# Side-chain swaps in a minibinder for the Arabidopsis CPSF30 YTH domain

A surface that mixes charged side chains, exposed backbone and nonpolar patches asks a binder to satisfy several kinds of chemistry at once. Such a site, rich in lysine and arginine, extends across the loops, strands and helices of the YTH domain of the 30-kDa cleavage and polyadenylation specificity factor (CPSF30) from Arabidopsis thaliana.

Target sequence: NRYFVVKSNNRENFELSVQQGVWATQRSNEAKLNEAFDSVENVILIFSVNRTRHFQGCAKMTSRIGGYIGGGNWKHEHGTAQYGRNFSVKWLKLCELSFHKTRNLRNPYNENLPVKISRDCQELEPSVGEQLASLL

Starting 94-residue minibinder: SEEDEDDDTEEGRRRLLQSDDEETPEEAARRHARMRAMFARVARKMAARARRVRARGGSAANRAELRDIFELLATILRLNPEFRPSVARELARQ

Folding the sequences together gives this model.
Amino acid sequence: NRYFVVKSNNRENFELSVQQGVWATQRSNEAKLNEAFDSVENVILIFSVNRTRHFQGCAKMTSRIGGYIGGGNWKHEHGTAQYGRNFSVKWLKLCELSFHKTRNLRNPYNENLPVKISRDCQELEPSVGEQLASLL
Amino acid sequence: SEEDEDDDTEEGRRRLLQSDDEETPEEAARRHARMRAMFARVARKMAARARRVRARGGSAANRAELRDIFELLATILRLNPEFRPSVARELARQ
Repeated sequence: NRYFVVKSNNRENFELSVQQGVWATQRSNEAKLNEAFDSVENVILIFSVNRTRHFQGCAKMTSRIGGYIGGGNWKHEHGTAQYGRNFSVKWLKLCELSFHKTRNLRNPYNENLPVKISRDCQELEPSVGEQLASLL
Repeated sequence: SEEDEDDDTEEGRRRLLQSDDEETPEEAARRHARMRAMFARVARKMAARARRVRARGGSAANRAELRDIFELLATILRLNPEFRPSVARELARQ
């Protein structure tokens, strides 16, 4: 398995993803996720809505980015951030896991900082990703 | 624009490093209420979708979609067991 922390700009995009089984990231992250999707059977996305100090669940990436996927309207994005293309996900777990409960997990792939310190699409070292997912 | 102080920014990262991630009881209550309302909306929509997929018949694609819907509902009901009666009612509608 490979694990990535994914940041949602708001609760509305998170809810839409759960309802529709789709997601989109910035174009700059698409190649990284596609590489992971091609390399392992399970790419697991661990979600946190920005500014909530919690993780809200995880989903498995189920399609490559770049195919046509009918999807929701992601109008709730702010600013001038570039939109990527939709890809499909299967939601596995939903939760409200406080960042406090993850304080002992540090990510070697991010300077050994706590997992709560993760930019969108930060890869987690696999054993850390597995431990974080087990807490969801 | 509301993108300042996102967790991804340098200011957001600095704020997170300094935080013990504690909430006041009022903040926790608001967060819980907001998430519970979201879960209720999702559960209702998923139950209605399951009813419609079931009505389409027993194709392999329909069975797989039902399995995925029921797995998601189970996750929501584990967190919100008080939703079970309303979900059961929606699933039972003709």

All structures and binding outcomes here were computed from models, not measured. Each design was ranked against the parent sequence, meaning the best variant up to that point. Residues belong to the binder unless assigned to the target.

## 1. E5I and M46Q

Loop residue E5 grazed target R51, while M46 in helix 2 rested against target Q19. In the prediction, the E5I/M46Q mutant looked like an improvement, and it became the parent sequence. I5 remained peripheral, whereas Q46 hydrogen-bonded to the backbone of target Q19 as R49 lost its own bond there. The amide plausibly suited this polar spot, although neither swap was tested alone.

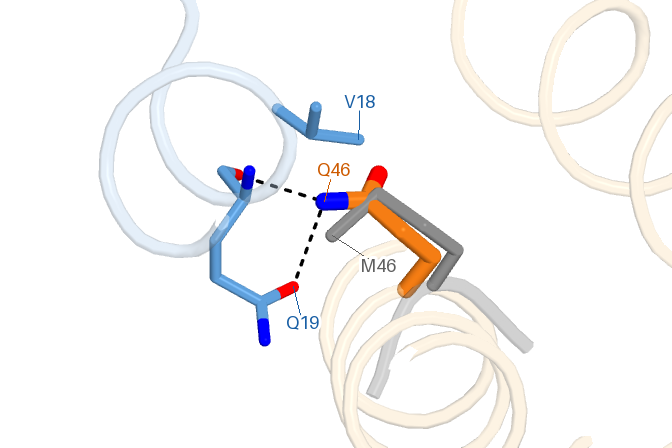
M46Q near target V18 and Q19, with the old side chain gray, the new one orange and target residues blue. In every panel, a dashed line is a polar contact in that particular model; the text goes by what most predictions agree on, which may be fewer bonds.

## 2. E23K

Loop residue E23 only brushed target H54. Under E23K, predicted affinity moved downward. The lysine lay near target R53, suggesting repulsion between positive charges, and R31 lost its hydrogen bond to target H54.

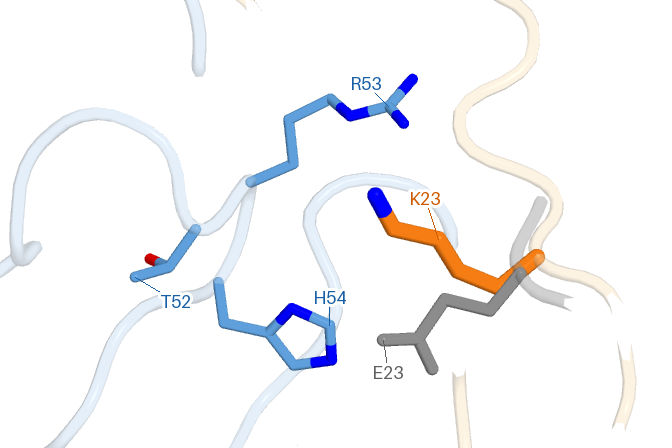
E23K beside target T52, R53 and H54.

## 3. I5W and D68M

I5 lay at the fringe of target R51, and D68 in helix 3 formed a salt bridge with target K90. The I5W/D68M variant's predicted affinity was roughly maintained, and the parent sequence was kept. W5 only skimmed target N50 and R51, and M68 found no stable partner. The bridge seemed dispensable, although new contacts elsewhere may have compensated.

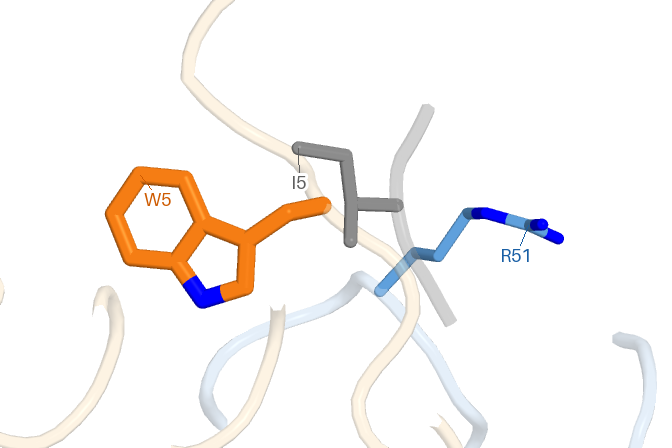
I5W beside target R51.

## 4. L16D and R31N

L16 in helix 1 nestled against target R53, F99 and I117, while R31 in helix 2 hydrogen-bonded to target H54 and paired with target E96. In short, the prediction for L16D/R31N was far worse. D16 kept only a backbone hydrogen bond to target K116, and N31 scarcely reached the surface. Placing a carboxylate beside nonpolar groups and removing the arginine's interactions could both have contributed.

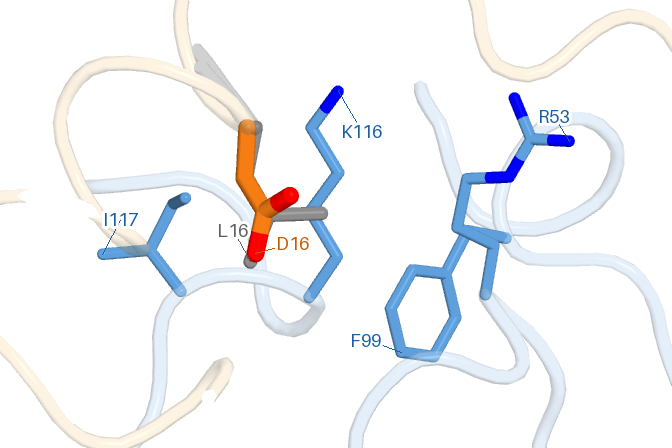
L16D among target R53, F99, K116 and I117.

## 5. I5W and V42F

I5 made glancing contact with target R51, and V42 in helix 2 leaned on target Q19. The I5W/V42F mutant looked like a large step backward in predicted binding. F42 touched target V18 and Q19. W5 now lodged among target K7, F99 and K116 through R119, while D6 and D7 lost polar contacts. Because I5W had been tolerated in design 3, the bulky phenylalanine or the combination was the likelier cause.

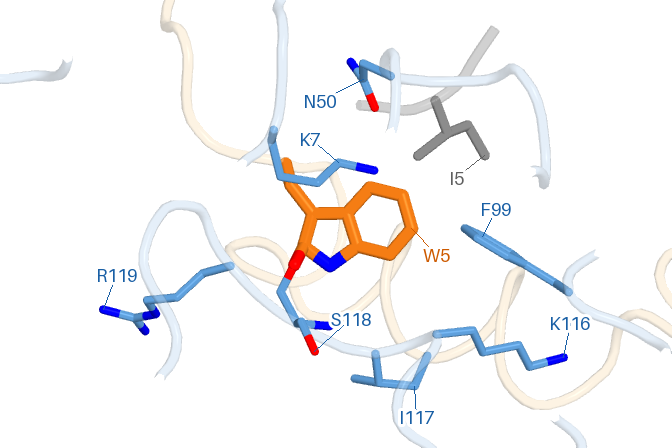
I5W near target K7, F99, I117 and R119, with the old binder superimposed on the new pose.

## 6. R41T

R41 in helix 2 formed a salt bridge with target E15. Under R41T, the binder's computed affinity fell. Threonine hardly reached the glutamate, and R34 no longer lay against target R11. A long, positive side chain was probably needed to span this gap.

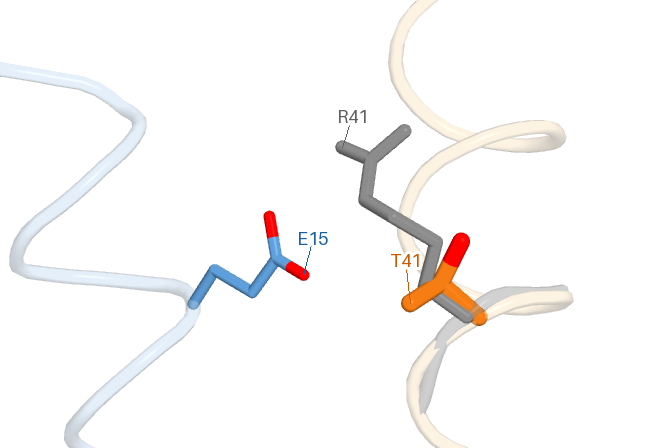
R41T opposite target E15.

## 7. V42Y

V42 sat against target Q19. The V42Y variant's predicted affinity for the target decreased. Tyrosine contacted target V18 and W91 and hydrogen-bonded to the latter's backbone, but R31 lost its bonds to target H54 and E96. Together with design 5, this suggested that an aromatic ring here disturbed the binder's fit, despite adding local contacts.

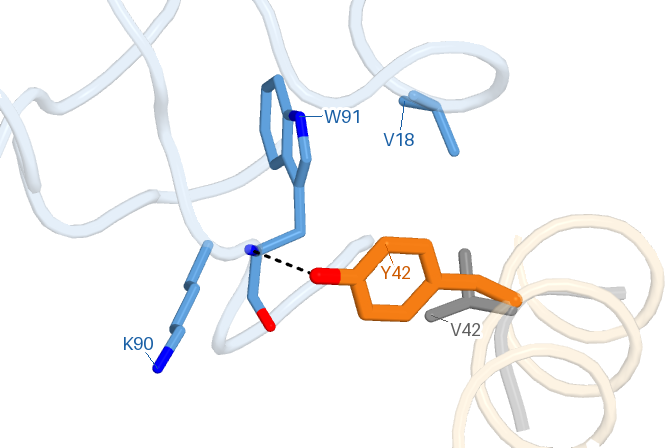
V42Y near target V18, K90 and W91, with the old binder superimposed on the new pose.

## 8. L16Y and S19E

L16 lay against target R53, F99 and I117, and loop residue S19 hydrogen-bonded to target R53 and, through its backbone, to target K116. In a word, the prediction for L16Y/S19E was worse. Y16 kept the leucine's partners, while E19 formed a salt bridge with target R53 but lost the backbone bond. D6 and D7 also lost hydrogen bonds, so disturbed loop contacts may have outweighed the new charge pair.

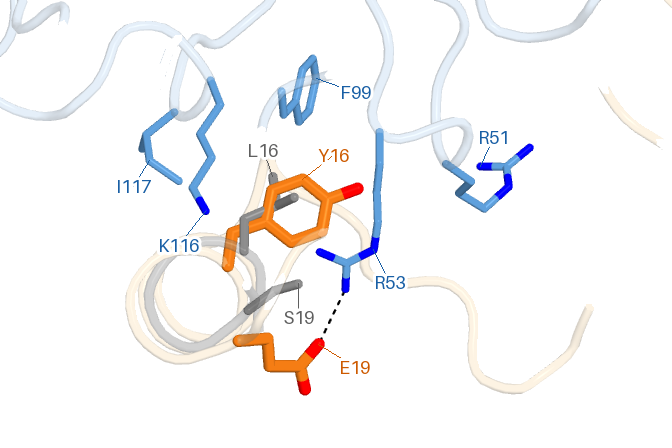
L16Y and S19E among target R51, R53, F99, K116 and I117.

## 9. L16Q and H32K

L16 covered the patch around target F99 and I117, whereas H32 in helix 2 just reached target E96. The L16Q/H32K mutant looked about equal in predicted binding and was not retained. Q16 still touched target I117 and added a hydrogen bond to the backbone of target K116, while K32 stayed marginal. A neutral amide may have offset lost packing with that extra bond, which aspartate had not made.

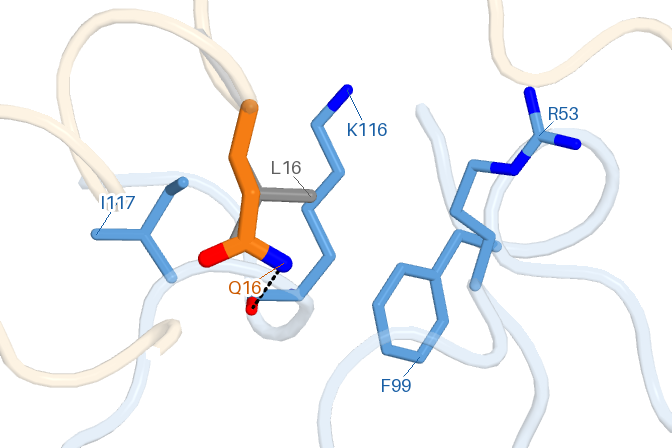
L16Q among target R53, F99, K116 and I117.

## 10. F39I and D68E

F39 in helix 2 contacted target L94, and D68 paired with target K90. Under F39I/D68E, modelled affinity hardly moved, and the parent sequence stood. Neither new side chain held a steady contact. The original interactions were perhaps modest, or were balanced by new packing from D21, M35 and T75.

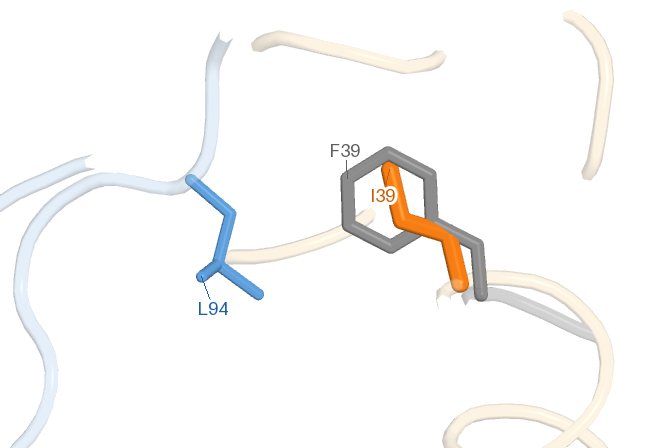
F39I beside target L94.

## 11. D8Q

Loop residue D8 lay against target R119 and bonded to it through its own backbone. The D8Q variant's predicted affinity increased slightly, and the swap was carried forward. Q8 contacted target K7 and R119 and hydrogen-bonded to the backbones of target S118 and D120. Glutamine's extra reach and ability to donate hydrogen bonds probably suited this exposed main chain.

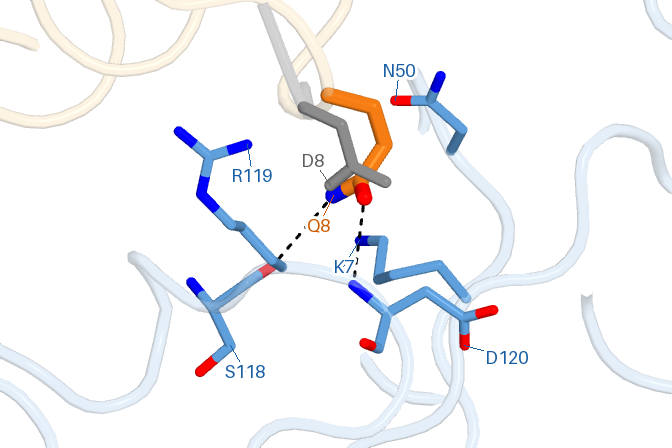
D8Q near target K7, S118, R119 and D120.

## 12. T75L and N80Y

T75 in helix 3 touched target L94, while loop residue N80 had no consistent partner. Put in one word, predicted binding with T75L/N80Y was better, and both swaps entered the parent sequence. L75 spread across target W91, L92, K93 and L94, whereas Y80 only grazed target E96. F39 and L79 also gained contacts. Fuller nonpolar coverage of the strand was a likely explanation, although the swaps were not separated.

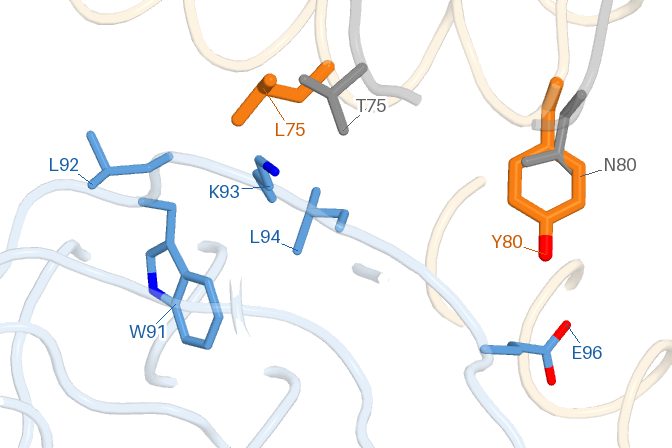
T75L and N80Y along target W91 through L94 and E96.

## 13. R31H and L75M

R31 bonded to target H54 and E96, and L75 covered target W91 through L94. The R31H/L75M mutant looked like an even trade in the prediction and was set aside. H31 touched both partners without the hydrogen bond or salt bridge, and M75 covered the same strand. Preserving contact apparently mattered more than the exact side chains.

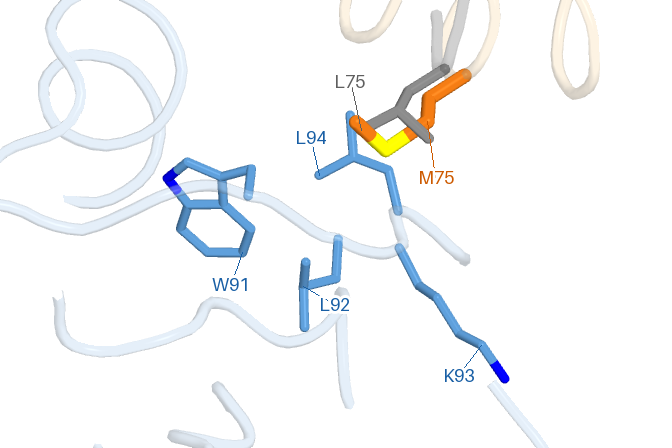
L75M along target W91, L92, K93 and L94.

## 14. E71W

E71 in helix 3 formed a salt bridge with target K90. Under E71W, expected affinity stayed about level, leaving the parent sequence unchanged. Tryptophan lay against target K90 and hydrogen-bonded to the backbone of target W91, plausibly compensating for the lost charge pair.

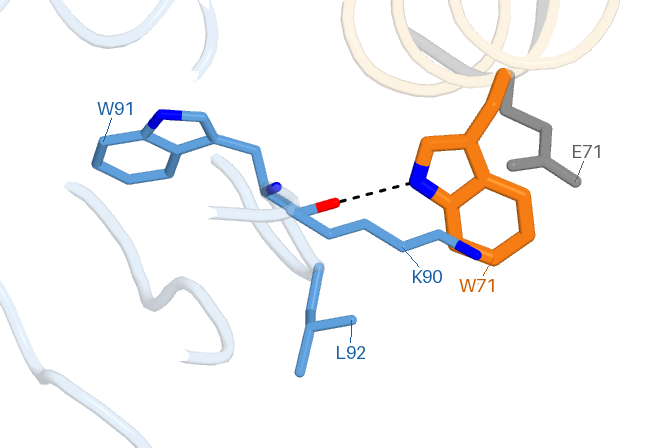
E71W beside target K90, W91 and L92.

## 15. Q8N and R34Q

Q8 engaged target K7 and S118 through D120, while R34 in helix 2 pressed against the like-charged target R11. The Q8N/R34Q variant's computed affinity was essentially maintained, and neither swap was adopted. N8 exchanged the glutamine's contacts for a hydrogen bond to target N9, and Q34 hydrogen-bonded to target R11. Relief of repulsion may have balanced a small loss at position 8.

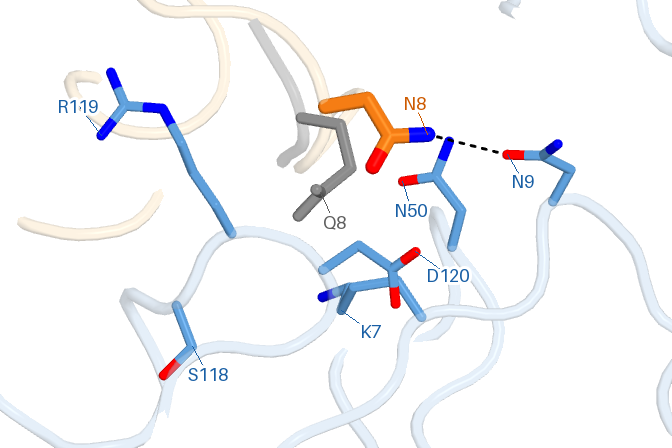
Q8N near target K7, N9, S118, R119 and D120.

## The best design and the preferences of the site

Design 12 ranked highest, carrying E5I, D8Q, M46Q, T75L and N80Y. Its predicted binding was far better than that of the starting design, and its interface was modelled with confidence.

Final sequence: SEEDIDDQTEEGRRRLLQSDDEETPEEAARRHARMRAMFARVARKQAARARRVRARGGSAANRAELRDIFELLALILRLYPEFRPSVARELARQ

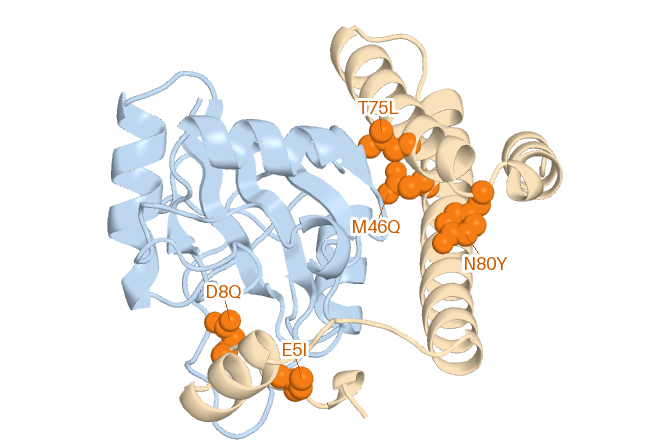
The final complex, with the target pale blue, the binder pale orange and side chains that differ from the start shown as orange spheres.

Along the target's basic loops, the predictions favored a binder whose acidic D6, D7 and D21 paired with target R51, K7 and K116, respectively. Glutamine at position 8 added a slight benefit, probably by bonding to exposed backbone. Position 16 suited leucine against target F99 and I117, with glutamine tolerated in one double swap.

Against the target's helix, the favored arrangement was arginine at 41 for target E15, a compact valine at 42, and glutamine at 46 for target Q19. The target strand from W91 to L94 was best covered by leucine or methionine at 75. The evidence for positions 46 and 75 came only from paired swaps. Position 31 accepted arginine or histidine against target H54 and E96, and individual salt bridges to target K90 appeared replaceable.

The predictions disfavored lysine at 23 near target R53, a short neutral residue at 41, and aromatic bulk at 42, as well as the pairs L16D/R31N and L16Y/S19E. Overall, they favored side chains that added backbone hydrogen bonds or nonpolar coverage while leaving the rest of the interface largely in place.